# Tuning a minibinder against an SDR oxidoreductase

The target is an SDR family NAD(P)-dependent oxidoreductase from Oscillatoriales.

Target sequence: MNDYRRLWETNVFGVLSTIYATLDDLKKTQGRLVIISSVKSYLALSGDSPYSMSKFAIRALCESLSQELAPHGVSVTHICPGYVATEIRQLDNQGIWHSDWQDPISPRLIISAEETAKQIVKAISRRQREQVITNYGKLIVLIKRHMPWLLSLLISKFKIKVASKPSPIKH

Starting binder: MDEEEFDKVIHLIDADEELAKKILKEFAEENGLDYEKLLSSLEYDPEDDSAEAYVEKDGKVFRFRFQ

In silico complex, binder last:
Amino acid sequence: MNDYRRLWETNVFGVLSTIYATLDDLKKTQGRLVIISSVKSYLALSGDSPYSMSKFAIRALCESLSQELAPHGVSVTHICPGYVATEIRQLDNQGIWHSDWQDPISPRLIISAEETAKQIVKAISRRQREQVITNYGKLIVLIKRHMPWLLSLLISKFKIKVASKPSPIKH
Amino acid sequence: MDEEEFDKVIHLIDADEELAKKILKEFAEENGLDYEKLLSSLEYDPEDDSAEAYVEKDGKVFRFRFQ
Repeated sequence: MNDYRRLWETNVFGVLSTIYATLDDLKKTQGRLVIISSVKSYLALSGDSPYSMSKFAIRALCESLSQELAPHGVSVTHICPGYVATEIRQLDNQGIWHSDWQDPISPRLIISAEETAKQIVKAISRRQREQVITNYGKLIVLIKRHMPWLLSLLISKFKIKVASKPSPIKH
Repeated sequence: MDEEEFDKVIHLIDADEELAKKILKEFAEENGLDYEKLLSSLEYDPEDDSAEAYVEKDGKVFRFRFQ
């Protein structure tokens, strides 16, 4: 229960408070609101429900706000990255950097922070409502939108589950 | 600040620091803005855990907000 409360407070109510703090400035300037979410706003895996539930809620918020703020010239861009290669994935819970940690996430699933930033800036410039980062993320979203029963079947058949955090490299 | 007017506002929510800096750099390059001036203008507000950066170009003030 504490994981659900903590993630909801951070990922949902924290985001709401942040938006309200700048809403007038965004309207005055026809500004651009950009929310970094996750492909998990479309994909709920076993062991990940506190996180994915909060991201589903953020997707709904982005969709509603995009419609509400469009008359004011304000764009809301919902960004769905997958796994991004950043230094933060090699920090431990105490914030100590471990360059020797091995990331258990397949290298094919990890995209560089530079490439991610390029796609985000393009989406901001175009005032896009959504940008899914990575081809596998785009495929997941496509399946979820058009054949949700197939996505559920694939998850069940292959017993797909949440990925582990990076851990120390064994010697 | 209530005394300043901004011509362009971009509010970025939930980007980690490394990603946020790369987004700022890429945006500055696309729009011909001075990235180093944006970085030097960065002000952190511990009350709401936000950071703001701004730069002027062609008489217009760009404001980036991160949270």

Every structure and effect on binding described here comes from computation, not experiment.

## The pairing strand and neighbouring helix

Round 1. Assume H11Q is introduced into the binder's first strand. Is binding expected to drop?

Prediction: No, it rises, and H11Q becomes the running best. Glutamine keeps histidine's packing against target T18, T22 and L33 and its backbone hydrogen bonds to target R32 and V34. A hydrogen bond to T22 disappears, so the contacts don't explain the gain.

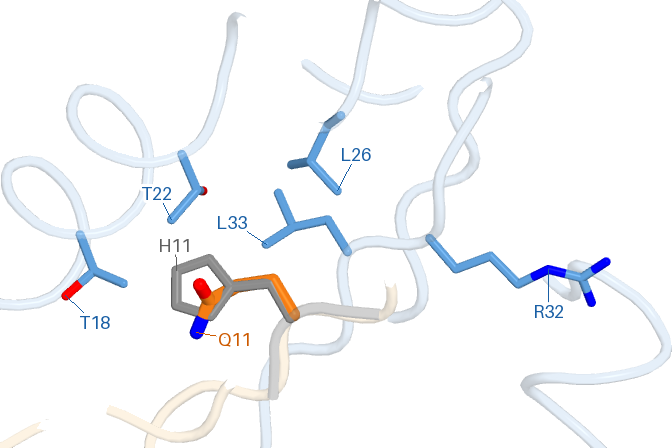
H11Q beside target T18, T22 and L33, with the old side chain gray, the new one orange and target residues blue. These views use one predicted model apiece and draw its polar contacts as dashes; only those that persist from model to model count as bonds in the text.

Round 2. Can I order V9T+D14G+V61I without worrying about losing binding?

Prediction: Yes, binding should hold steady, and the running best stays. On the first strand, threonine's hydroxyl allows a new hydrogen bond to target D25. Meanwhile, binder Q11 loses target T22 and binder L19 loses target I120, so gains and losses may cancel.

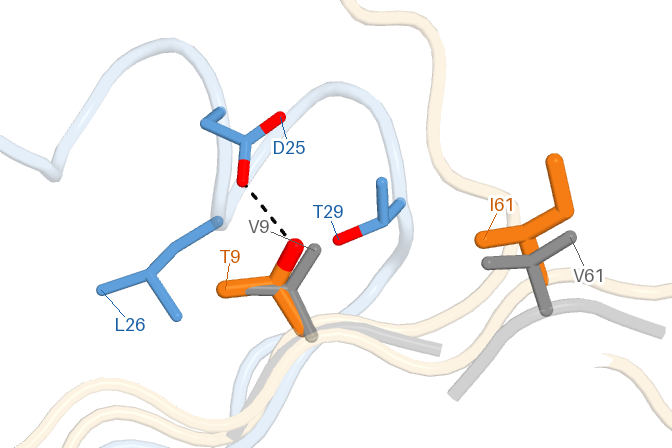
V9T and V61I, with target D25, L26 and T29.

Round 3. Does L19M+F27Y+R65L compromise recognition of the target?

Prediction: No, recognition is about the same, and nothing carries forward. In the binder's first helix, M19 trades target I120 for A113, while Y27 keeps the contact with target V121. On the fourth strand, L65 meets target T22 as arginine did.

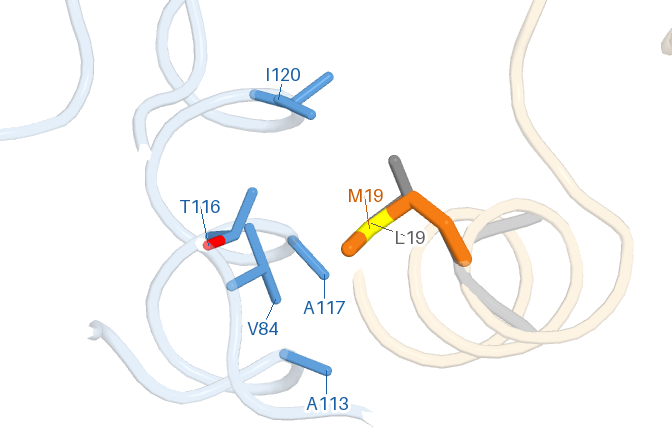
L19M near target A113, T116, A117 and I120.

Round 4. Assume we make L12A+A15V+E18S. Is binding expected to drop?

Prediction: Yes, it drops, and the set is discarded. Alanine at strand position 12 only grazes target V34, where leucine packed. Binder V15 gains target I36, while binder S18 has no lasting contact. Reduced hydrophobic cover on V34 is one plausible cost.

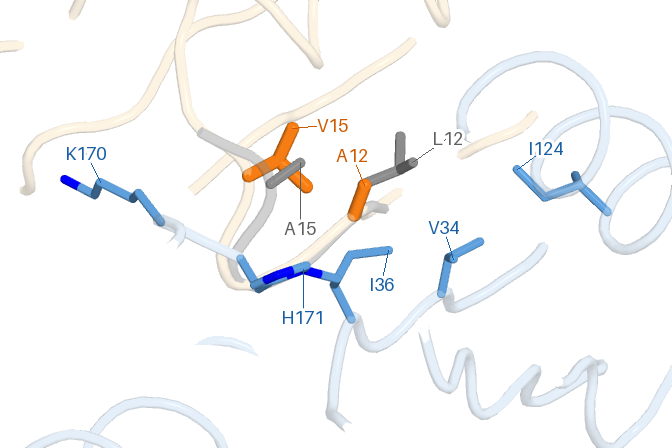
A15V and L12A near target V34, I36 and I124.

Round 5. Can I safely order L12F+E18Y+E30R?

Prediction: Yes, binding should stay level, leaving the running best in place. Binder F12 reaches target I124 as well as V34, and binder Y18 settles against target A113. Helix position 30 touches target V121 with either charge. The extra packing brings no net benefit.

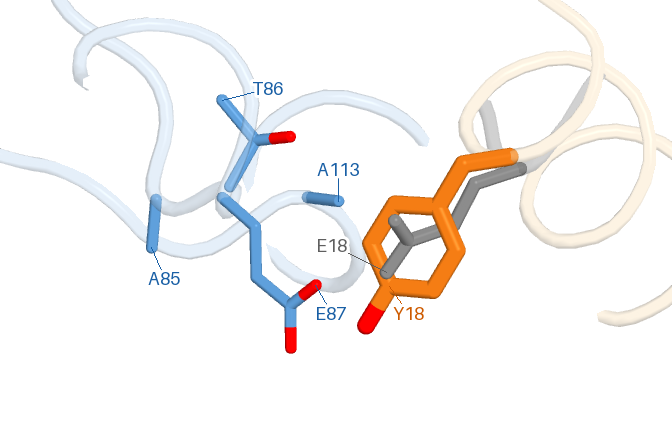
E18Y near target T86, E87 and A113.

Round 6. Does Q11D+E18N+R65Y compromise recognition?

Prediction: Yes, recognition suffers, so the set is dropped. Binder D11 hydrogen-bonds to target T22 and gains L26 but loses T18. Placing a charge beside the target's nonpolar L26 and L33 may be costly, though the other two mutations could contribute.

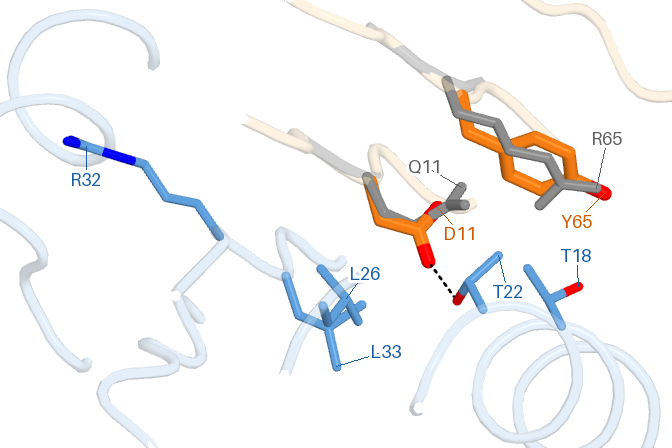
Q11D and R65Y near target T18, T22, L26 and L33.

## The target helix around D25 and the adjoining strand

Round 7. Assume V9F+L12V+D48Y goes in. Is binding expected to fall?

Prediction: No, it rises, and all three join the running best. Where valine packed only against target T29, binder F9 spreads across T22, D25, L26 and T29. Binder V12, a good strand former, adds target I36 to V34. Y48, in a binder loop, makes no consistent contact in this model.

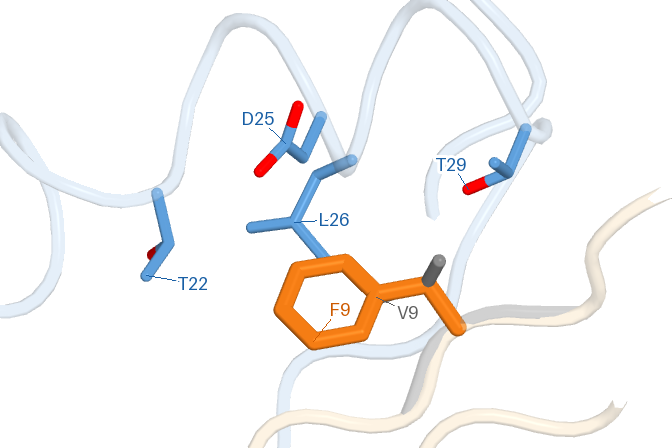
V9F beside target T22, D25, L26 and T29.

Round 8. Can I order A15W+E26Q+R65V without losing binding?

Prediction: No, binding likely drops sharply, and the running best stands. The binder docks differently, with V65 on its fourth strand now pairing with target V34 and I36, previously the first strand's partners. Tryptophan's bulk in the binder loop, or valine's taste for strand pairing, might encourage the switch.

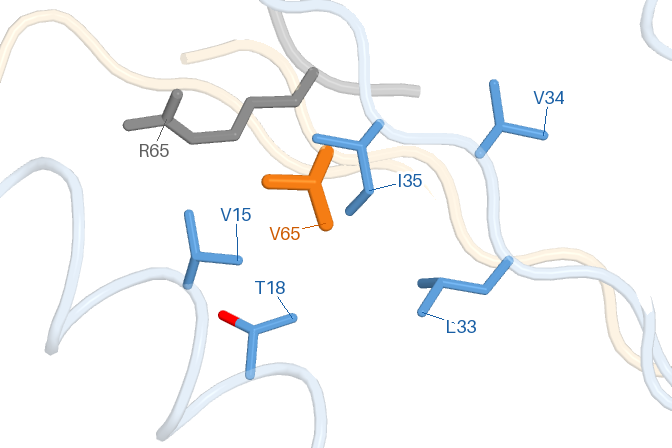
R65V near target V34 and I35, with the old binder laid onto the new pose.

Round 9. Does F9T compromise recognition?

Prediction: Yes, recognition weakens, so F9 stays. Threonine keeps target L26 and gains a backbone hydrogen bond to T29, but loses the ring's packing on T22, D25 and T29. Threonine looked comparable to valine in round 2, so the likely advantage of phenylalanine is its broad surface.

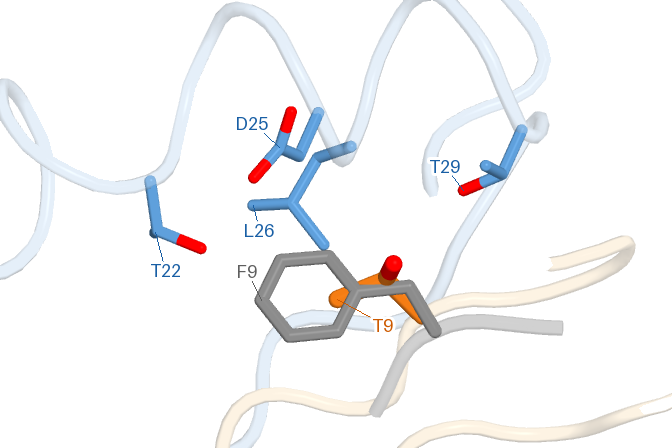
F9T beside target T22, D25, L26 and T29.

Round 10. Assume we introduce F9A+V12L+I13H. Is binding expected to drop?

Prediction: Yes, steeply, and the set is rejected. The binder adopts another pose, with all three strand positions out of stable contact. Binder I13 had nestled among target V15, T18, L33 and I35, a largely nonpolar pocket that probably suits histidine poorly. Losing the F9 ring may add to the damage.

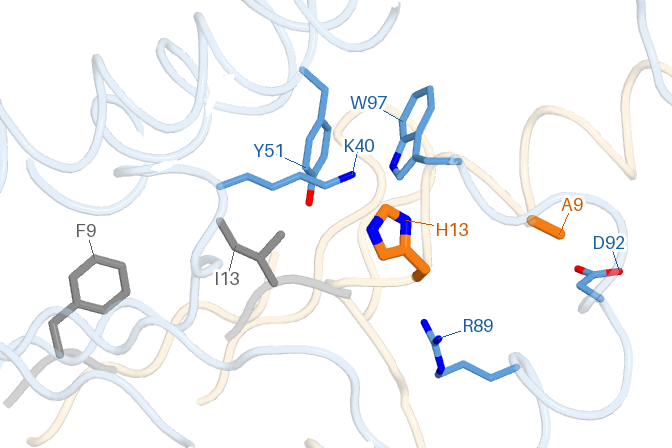
I13H and F9A near target Y51, R89 and W97, with the old binder laid onto the new pose.

## The target helix around V121 and the binder's loops

Round 11. Can I order F27Y without worrying about binding?

Prediction: Yes, binding should hold steady, though the running best keeps F27. Either ring rests on target V121, and the hydroxyl finds no new partner.

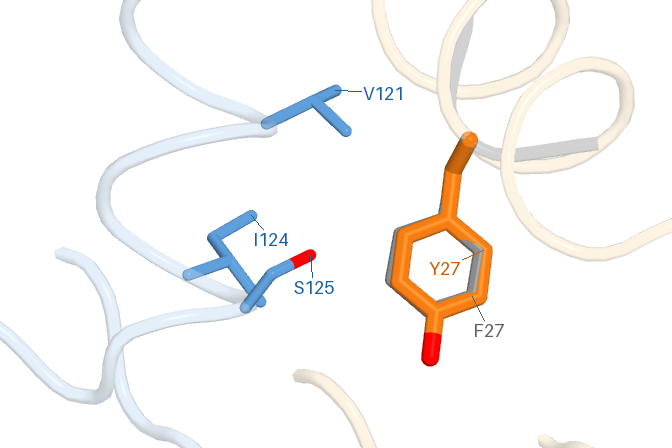
F27Y near target V121, I124 and S125.

Round 12. Does D2I+I10A+A15L compromise recognition?

Prediction: Yes, severely, so none is kept. Binder I10 packed against target R32 and I124, whereas alanine merely brushes R32. Binder L15 gains target I36, but the pose shifts and the binder's helix loses contacts with target I120 and V121. I10 may help hold strand and helix in place together.

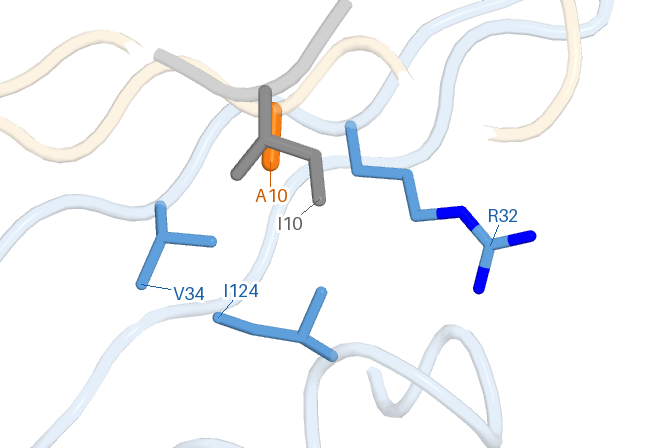
I10A near target R32, V34 and I124.

Round 13. Assume M1S+L19M+Q67N is introduced. Is binding expected to drop?

Prediction: No, it rises, making this the running best. Binder M19 again swaps target I120 for A113. Binder N67 still touches target T18 but loses glutamine's hydrogen bond, while binder Q11 gains one to target T22. Binder position 1 makes no lasting contact. L19M also appeared in a neutral set, so credit remains unclear.

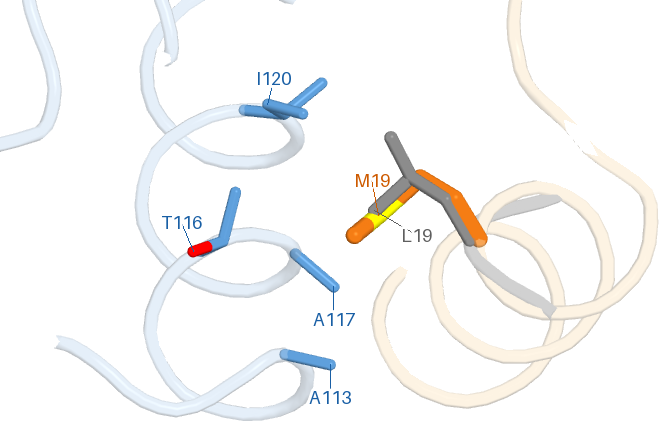
L19M beside target A113, T116, A117 and I120.

Round 14. Can I safely order D16K+E26Y+F27Y?

Prediction: No, binding likely falls a long way, and the set is discarded. The pose changes, although binder Y26 retains target A117, K118 and V121 and binder Y27 adds target I124. Loop position 16 has no steady contact with either charge. The contacts leave this loss unexplained.

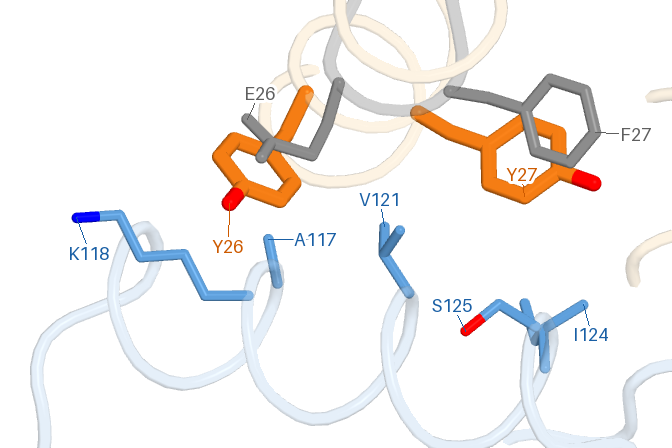
E26Y and F27Y near target A117, K118, V121 and I124.

Round 15. Does D16E compromise recognition?

Prediction: Yes, badly, so D16 stays. Neither side chain holds on to the target, yet one extra methylene changes the pose. Aspartate may shape the binder loop between strand and helix, which could also account for round 14.

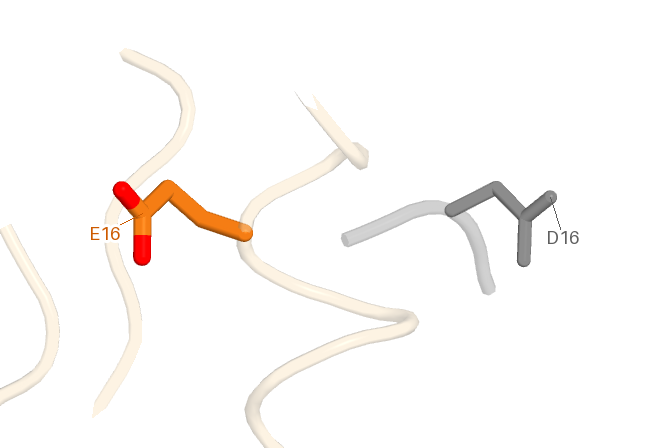
D16E, with the old binder laid onto the new pose and no target residue close enough to draw.

Round 16. Assume we make F9Y+I13K+M19F. Is binding expected to drop?

Prediction: Yes, heavily, and the running best is unchanged. In a different pose, binder Y9 moves to target N93 and binder F19 to target V84 and T116. Binder K13 loses isoleucine's pocket and its backbone bonds to target V34 and I36. The cost of burying a charge is a plausible cause.

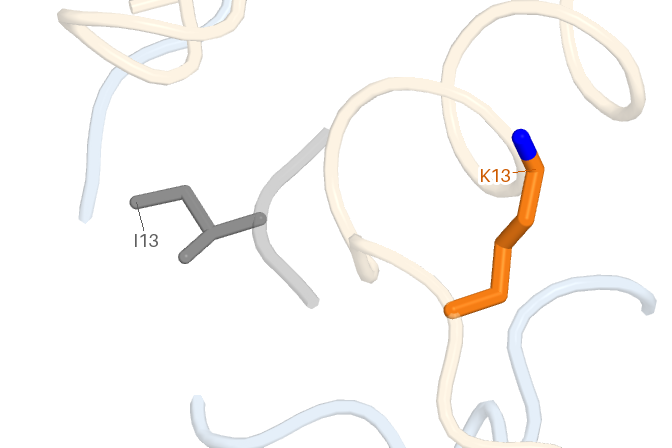
I13K, with the old binder laid onto the new pose and no target residue close enough to draw.

## What this target wants

The overall best comes from round 13 and carries M1S+V9F+H11Q+L12V+L19M+D48Y+Q67N. It is predicted to bind far better than the start, with a confidently modelled interface.

Best binder: SDEEEFDKFIQVIDADEEMAKKILKEFAEENGLDYEKLLSSLEYDPEYDSAEAYVEKDGKVFRFRFN

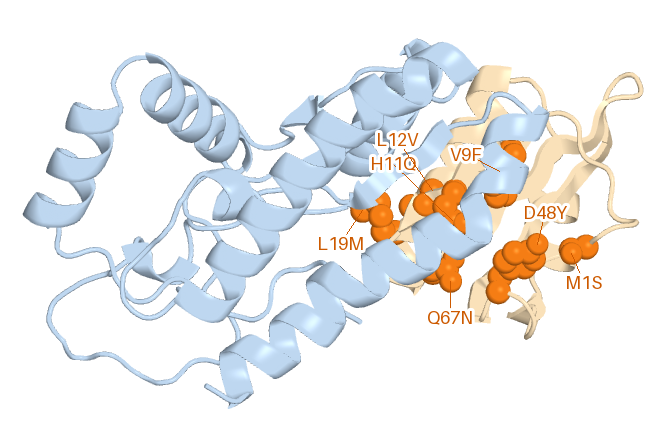
The whole complex, with the target pale blue, the binder pale orange and side chains that differ from the start as orange spheres.

The predictions favor a binder strand whose backbone pairs with target R32, V34 and I36. Along it, they favor a broad phenylalanine at position 9, neutral glutamine at 11, and hydrophobic residues at 10, 12 and 13. Single mutations support the choices at 9 and 11, while the others are inferred from combinations.

The binder's helix covers the target from A113 to V121 using M19, I23, F27 and the long side chains of K22, E26 and E30. Tyrosine is tolerated at 27. In the best model, binder Y48 hydrogen-bonds to target D25, and binder R65 forms a salt bridge with that same residue.

The predictions argue for keeping binder D16, despite its lack of contacts. Less certainly, they argue against alanine at binder positions 10 or 12, aspartate at 11, polar or charged residues at 13, and anything bulkier than alanine at 15.